# Mutating a nanobody against a DUF1858 domain protein

The starting design was a 112-residue nanobody (VHH) set against a largely helical surface of its target, a DUF1858 domain-containing protein from the Terrabacteria group. All structures and outcomes here were computed, not measured: changes in binding reflect how a structure prediction model rated each variant's interface.

Target sequence: MGMLSLDQSVYDLCREHPELVDVLKSLGFESIDNPVMMRTAARVMTIPKAAAMRGIELNQVIKVLEDSGYTVVKGAMMNE

Starting nanobody: EVQLVESGGGLVQAGGSLRLSCVASGISVRGRLMAWYRQPPGNERDWVATITKSTTVLADSVKGRFTVSRDNAKNTLYLQMNSLEPEDTATYYCWDARYRIWGQGTLVTVSS

Modelled complex:
């Protein structure tokens, strides 16, 4: 269980929440199993971007994350 | 031991329907994060659908044609495939996120 910021990169989210890798894989985010892509592309990918690229409504992704025990929030950063 | 066993595949003509089953043992399917994938001949495994305790998500390529559901009493996950097209030909696998396991797969062949 934990809080997921929509503003954080997939890389940072998976570092903070290692179990999130399995949740994202279940949604077809293919690069999550590739360490090279995790070190590169995942650092600039966010959950909303990944959802858009796959054609999944962000609200559906959020519901999957909430069903998996996460609380989804807009950024933990003070830049808004 | 935790196992997932897919069945229900076969040869079907384009426009037809099939229902695939994924029977779980060693775990309950109730409320679990599970998914269906498929691997077309000579290609990479591709995501098809996801199910959680309260929602389902479908890949764009199958949206409106496929439905995913589960039957807790039978400990089984289903993939209902309608309006099948030759491009749906693949080995279909179910996946459990917690145990990171795949079933053996069930082959679906769609002829024109």
């Amino acid at each position: 269980m934990g809080m997921l910021s929509l503003d954080q990169s997939v890389y940072d989210l998976c570092r903070e929440h290692p179990e999130l890798v399995d949740v994202l894989k279940s949604l077809g985010f293919e690069s999550i199993d590739n360490p090279v892509m995790m070190r590169t592309a995942a650092r600039v990918m966010t959950i909303p971007k990944a959802a858009a690229m796959r054609g999944i409504e962000l609200n559906q992704v959020i519901k999957v994350l909430e069903d998996s025990g996460y609380t989804v929030v807009k950024g933990a950063m003070m830049n808004e | 031991e935790v196992q997932l066993v897919e069945s229900g595949g076969g040869l079907v003509q384009a426009g037809g329907s099939l229902r695939l089953s994924c029977v779980a043992s060693g775990i309950s399917v109730r409320g679990r994060l599970m998914a269906w994938y498929r691997q077309p001949p000579g290609n990479e495994r591709d995501w098809v659908a996801t199910i959680t305790k309260s929602t389902t998500v479908l890949a764009d390529s199958v949206k409106g044609r496929f439905t995913v559901s589960r039957d807790n009493a039978k400990n089984t996950l289903y993939l209902q495939m309608n309006s099948l097209e030759p491009e749906d030909t693949a080995t279909y696998y179910c996946w459990d996120a917690r145990y990171r396991i795949w079933g053996q797969g069930t082959l679906v062949t769609v002829s024109s």

Residues are numbered sequentially along each chain, not by an antibody scheme. In the starting pose, the nanobody's CDR2 loop hydrogen-bonded to target D67 through T52 and S54, while its V57 lay against target L27, I56 and Q60. From CDR1, L33 rested on target V23 and S26. Binder Y37, W47 and T50 hydrogen-bonded to the target backbone at K25 or S26. In CDR3, W95 leaned on target K25, and R100 formed a salt bridge with target D22. Each round mutated the incumbent, the best design up to that point.

Round 1. R100K scored about level with the incumbent, which stayed in place. Lysine kept both the packing and the salt bridge that arginine had made with target D22, suggesting that either long, positively charged side chain suited this CDR3 position.

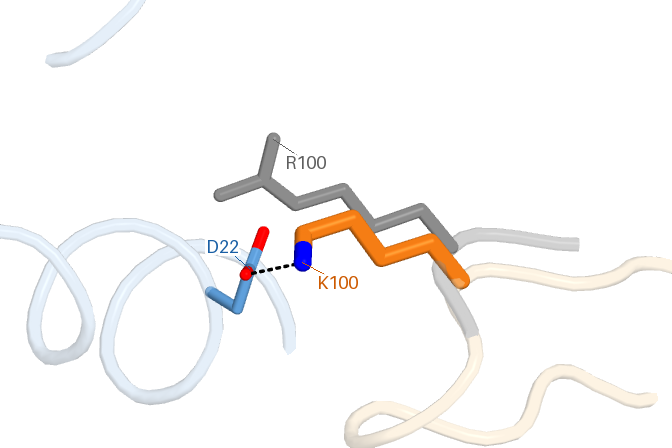
R100K beside target D22, with the old side chain in gray, the new one in orange and the target in blue. In every panel, a dashed line is a polar contact in that particular model; the text follows the consensus of the predictions, so the two can differ.

Round 2. With S54I, predicted affinity fell. The serine had hydrogen-bonded to target D67 through both its backbone and its side chain, and the variant could not be placed reliably. Isoleucine has no hydroxyl, so it probably cost a hydrogen bond while bringing hydrocarbon close to a charged group.

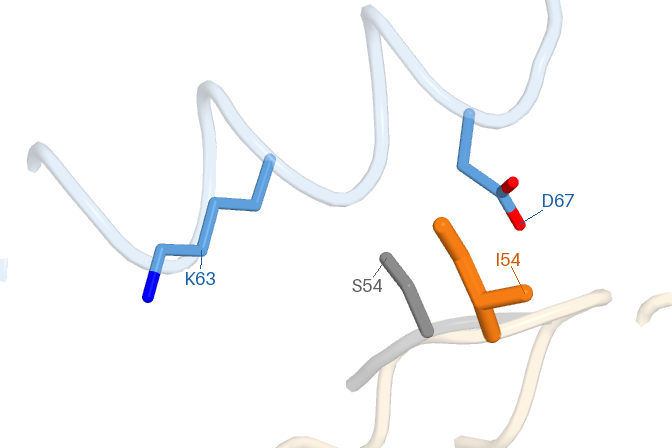
S54I near target K63 and D67.

Round 3. T55I scored above the incumbent and was carried forward. In this CDR2 position, threonine had touched only target K63, whereas isoleucine also reached Q60 and V64. The likely benefit was broader nonpolar packing, against both the valine and the methylene groups of the glutamine and lysine.

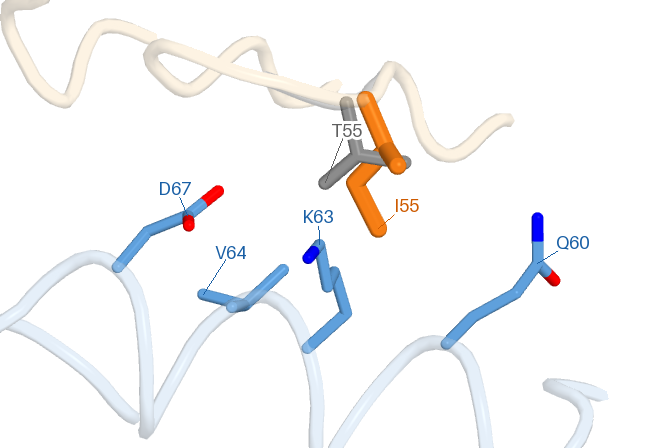
T55I with target Q60, K63, V64 and D67.

Round 4. T52F made the nanobody far less likely to bind, by the model. Threonine had fitted against target V64 and D67 and hydrogen-bonded to the latter. No dependable pose emerged for the variant, but a phenyl ring cannot supply that bond and may have been too large for the space.

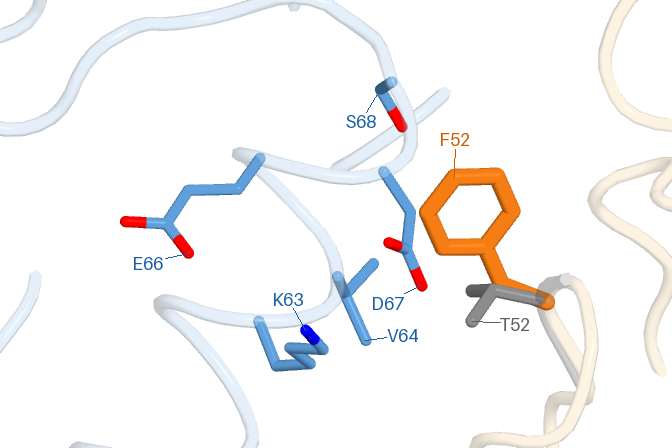
T52F laid onto the earlier pose, near target V64, D67 and S68.

Round 5. Predicted affinity fell sharply with L33D. The CDR1 leucine had covered target V23 and S26, and with aspartate the model was unsure of the complex. Burying a carboxylate against valine would strip away its water without providing a partner, a plausible reason for the loss.

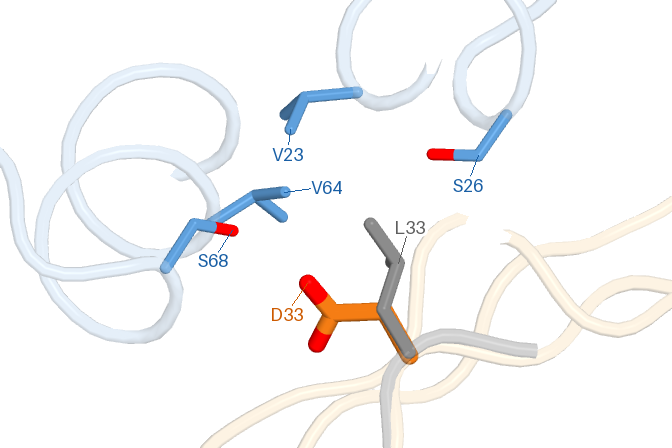
L33D laid onto the earlier pose, near target V23, S26 and V64.

Round 6. L33F, T52L and R100Y together scored far below the incumbent. They replaced the leucine on target V23 and S26, the hydroxyl bonded to target D67 and the charge paired with target D22. The resulting pose was uncertain, and the loss could not be assigned to any single mutation.

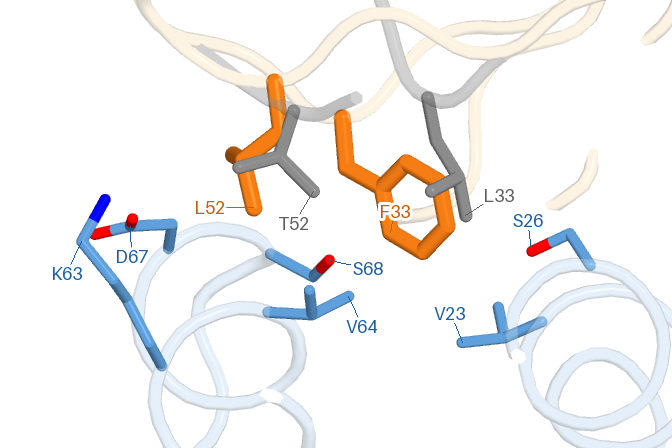
L33F and T52L with target V23, S26, V64 and D67.

Round 7. For V57A, predicted affinity was much lower. The CDR2 valine had sat on a hydrophobic patch formed by target L27 and I56. The variant gave no trustworthy arrangement to inspect, but alanine's lone methyl group presumably left that patch poorly filled.

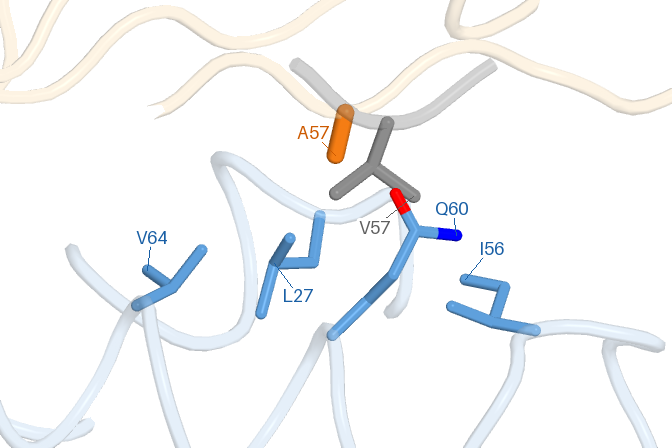
V57A facing target L27, I56, Q60 and V64.

Round 8. I55F scored far below the incumbent. Isoleucine's contacts with target Q60, K63 and V64 gave way to an unreliable pose. Both residues are hydrophobic, so shape seemed to matter: a rigid ring may not have fitted where a branched aliphatic chain did.

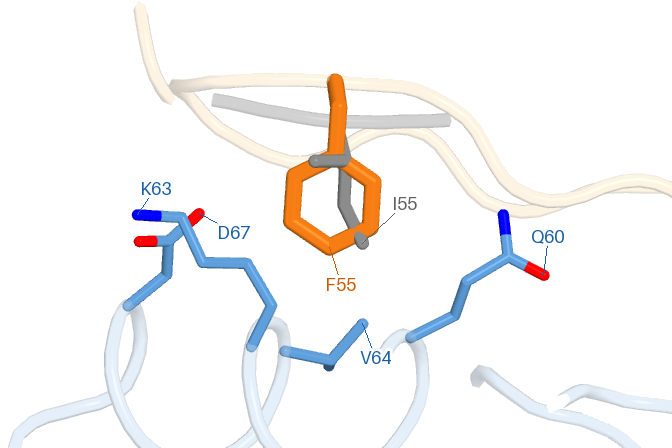
I55F against target Q60, K63 and V64.

Round 9. By the model, L33W was much less likely to bind. Leucine had nestled against target V23 and S26, but the tryptophan variant could not be positioned with confidence. The bulky indole probably crowded the site, which had now accepted neither a small charged residue nor a large aromatic one.

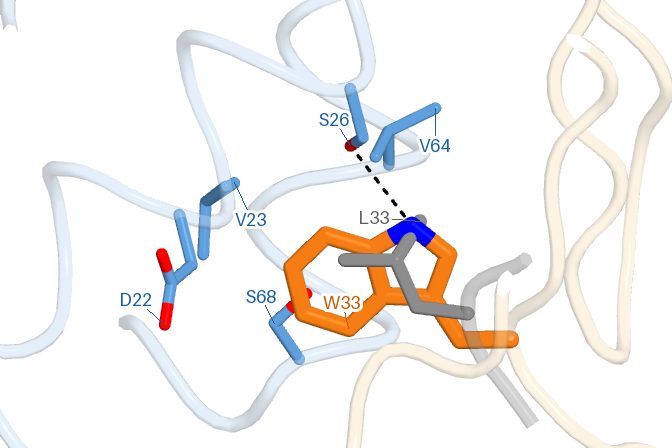
L33W near target D22, V23, S26 and V64.

Round 10. Combining T50N, I55W and V57S made predicted affinity fall steeply. Binder T50 had bonded to the backbone of target S26, I55 had lain along target Q60, K63 and V64, and V57 had covered target L27 and I56. The new contacts were unclear. Bulk at 55 and a smaller residue at 57 echoed earlier losses, though neither was isolated here.

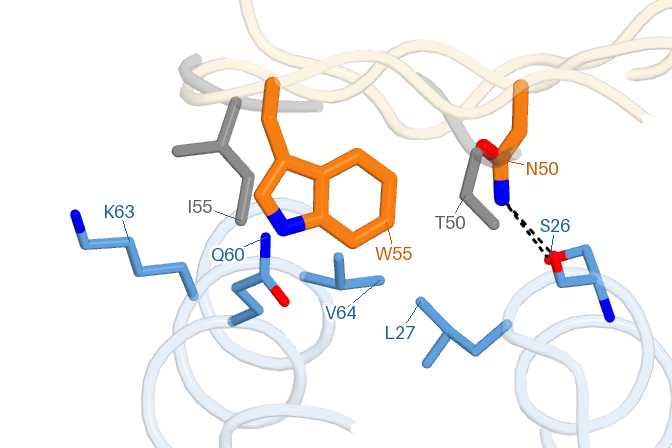
I55W and T50N with target S26, L27, Q60, K63 and V64.

Round 11. Predicted affinity rose with T52S, and this variant became the incumbent. Serine retained threonine's packing against target V64 and D67 and its hydrogen bond to D67, while the backbone of binder K53 gained a bond to the same aspartate. Removing a methyl group while keeping the hydroxyl may have let CDR2 settle more snugly.

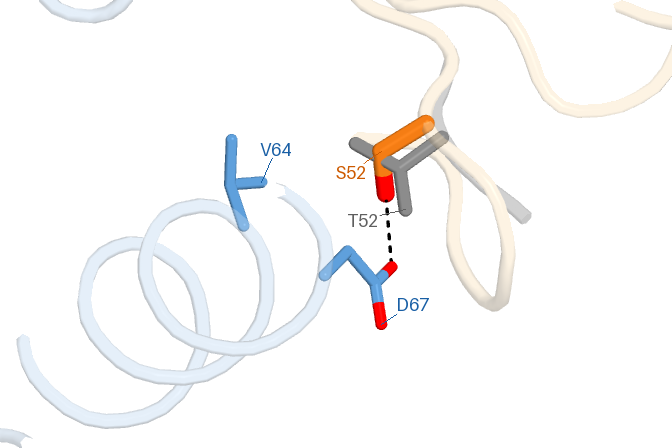
T52S beside target V64 and D67.

Round 12. S52W scored far below the new incumbent. It exchanged the small residue bonded to target D67 for the largest side chain, and the model found no convincing placement. As with phenylalanine here, crowding near target V64 and loss of the hydroxyl were the likely causes.

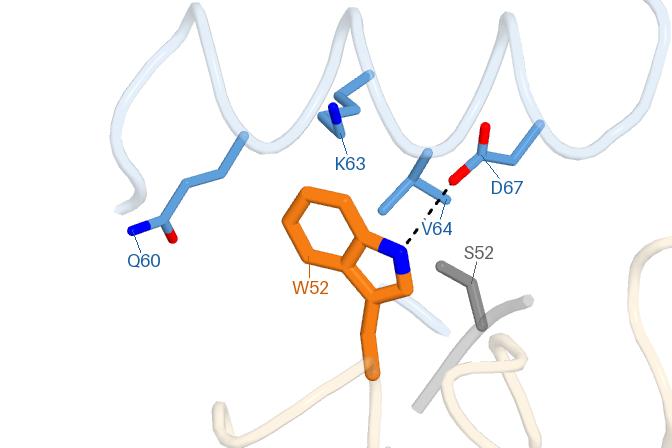
S52W with target Q60, K63, V64 and D67.

Round 13. V57F left predicted affinity much lower. Valine had touched target L27, I56 and Q60, while the contacts of phenylalanine could not be established. Since alanine had also fared badly, this patch appeared to call for a hydrophobic residue of roughly valine's size.

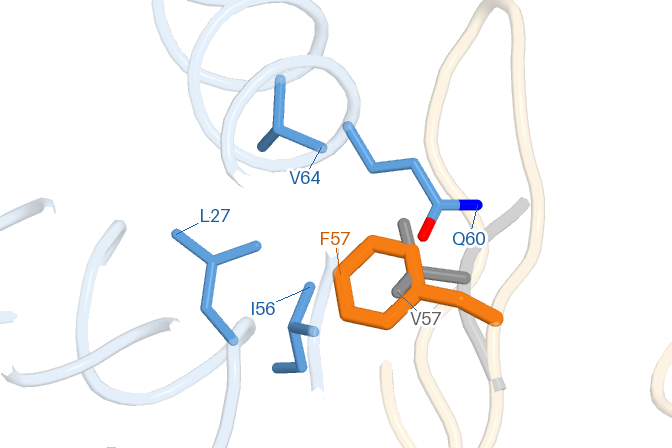
V57F facing target L27, I56 and Q60.

Round 14. With T50D, V57N and R100H, the nanobody was far less likely to bind, by the model. The old residues had met target S26 and L27, the L27 and I56 patch, and D22, respectively, and the new pose was doubtful. Polar groups beside hydrophobic residues could have contributed, as could a mostly neutral histidine in place of a salt-bridging arginine.

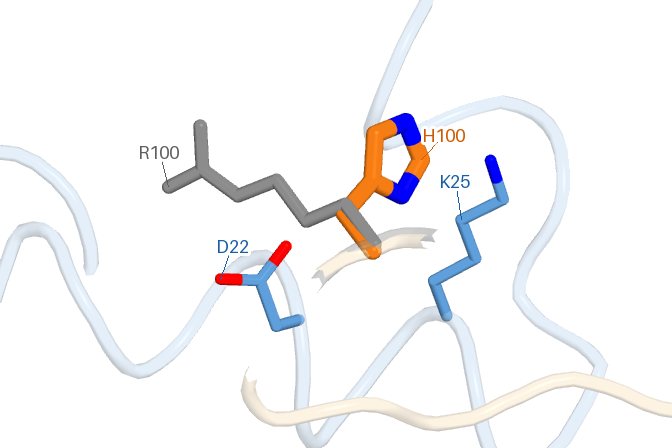
R100H laid onto the earlier pose, near target D22 and K25.

Round 15. R100Y on its own scored below the incumbent. Tyrosine lay against target D22 and K25 and hydrogen-bonded to target K25 and D33, but the salt bridge to D22 was gone. The added contacts apparently did not make up for the charge, consistent with lysine having been tolerated.

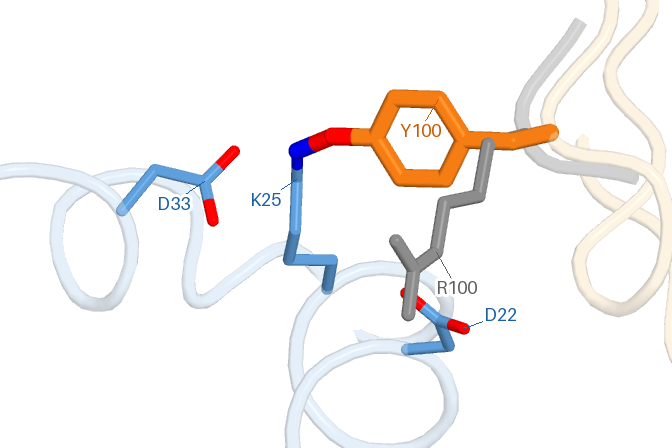
R100Y with target D22, K25 and D33.

Round 16. Predicted affinity was far lower for L33I, S54D and W95F together. Binder I33 lost leucine's contact with target V23 and only grazed S26, V64 and S68. Binder D54 gained a salt bridge to target K63 and kept its backbone bond to target D67, but replaced serine's side-chain bond with a like charge beside that aspartate. Binder F95 touched only target K25, where tryptophan had also reached D22 and S26, and binder I55 slipped off target V64. Repulsion and looser packing may both have contributed.

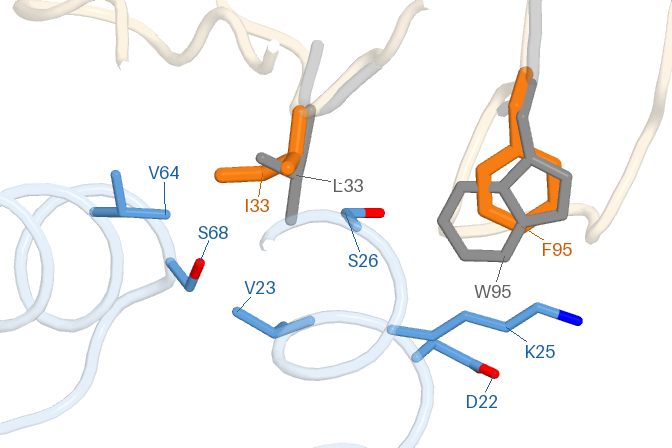
L33I and W95F near target D22, V23, K25 and S26.

Round 17. S52N, K53H and I55T scored far below the incumbent. Binder S52 and K53 had both bonded to target D67, and I55 had spanned target Q60, K63 and V64. The variant's pose was too uncertain to read. Undoing round 3 probably hurt, but the three effects could not be separated.

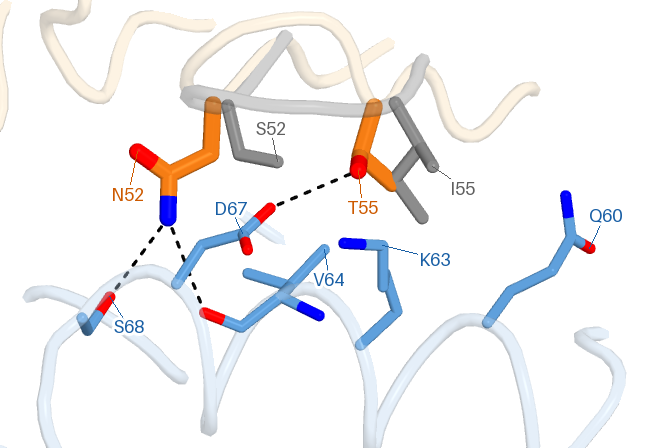
I55T and S52N with target Q60, K63, V64 and D67.

Round 18. With M34Q, W95G and R98G, predicted affinity was higher, and all three were carried forward. Binder positions 34 in CDR1 and 98 in CDR3 had no consistent contact with the target before or after. Glycine at 95 gave up tryptophan's packing against target D22, K25 and S26. Elsewhere, binder L33 gained target V64, while binder A35 and T50 stopped packing against target S26. These contacts did not explain the improvement, and no single mutation could be credited.

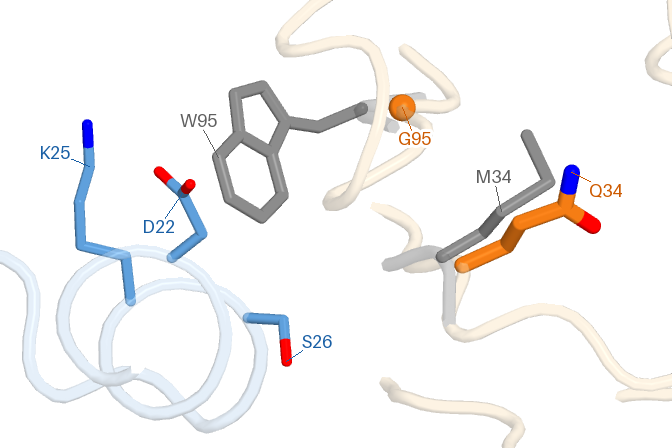
W95G and M34Q with target D22, K25 and S26.

Round 19. S54R, I55Y and A97L brought a large fall in predicted affinity. Each enlarged a binder residue at the interface: S54 had bonded to target D67, I55 had rested on target Q60, K63 and V64, and A97 had touched target D22. The model could not settle on a pose. Crowding was a reasonable guess, even though arginine might have paired with the nearby aspartate.

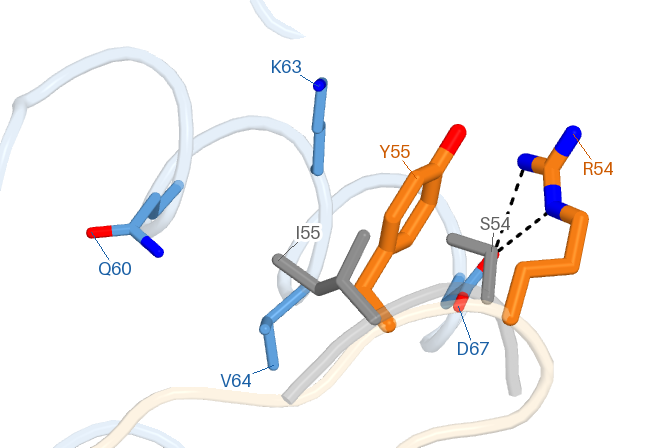
I55Y and S54R near target Q60, K63, V64 and D67.

The best design overall came from round 18 and carried M34Q, T52S, I55 in place of T55, W95G and R98G. It scored far above the starting design, although its predicted interface was only moderately confident.

Final nanobody: EVQLVESGGGLVQAGGSLRLSCVASGISVRGRLQAWYRQPPGNERDWVATISKSITVLADSVKGRFTVSRDNAKNTLYLQMNSLEPEDTATYYCGDAGYRIWGQGTLVTVSS

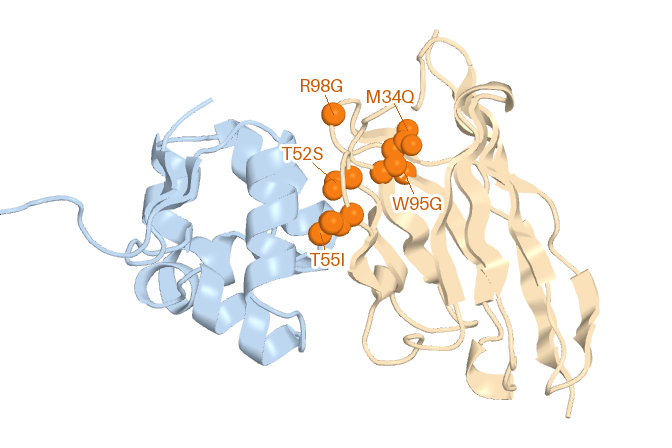
The final complex, with the target in pale blue, the binder in pale orange and the side chains that differ from the start as orange spheres.

For this target, the predictions favored a compact CDR2 gathered around target D67, with serines at binder positions 52 and 54 and backbone hydrogen bonds from 53 and 54. Nearby they favored closely sized aliphatic residues: binder I55 on target Q60, K63 and V64, binder V57 on target L27 and I56, and binder L33 on target V23, S26 and V64. Opposite target D22, binder position 100 did best with arginine or lysine.

Binder Y37, W47 and T50 retained their bonds to the target backbone, and in the final pose binder R45 paired with target E30, but none of these was tested alone. Binder W95 was dispensable, at least alongside M34Q and R98G. The predictions argued against aromatic bulk at binder positions 33, 52, 55 and 57, a negative charge at 33, a smaller side chain at 57, and giving up either the hydroxyls beside target D67 or the positive charge beside target D22.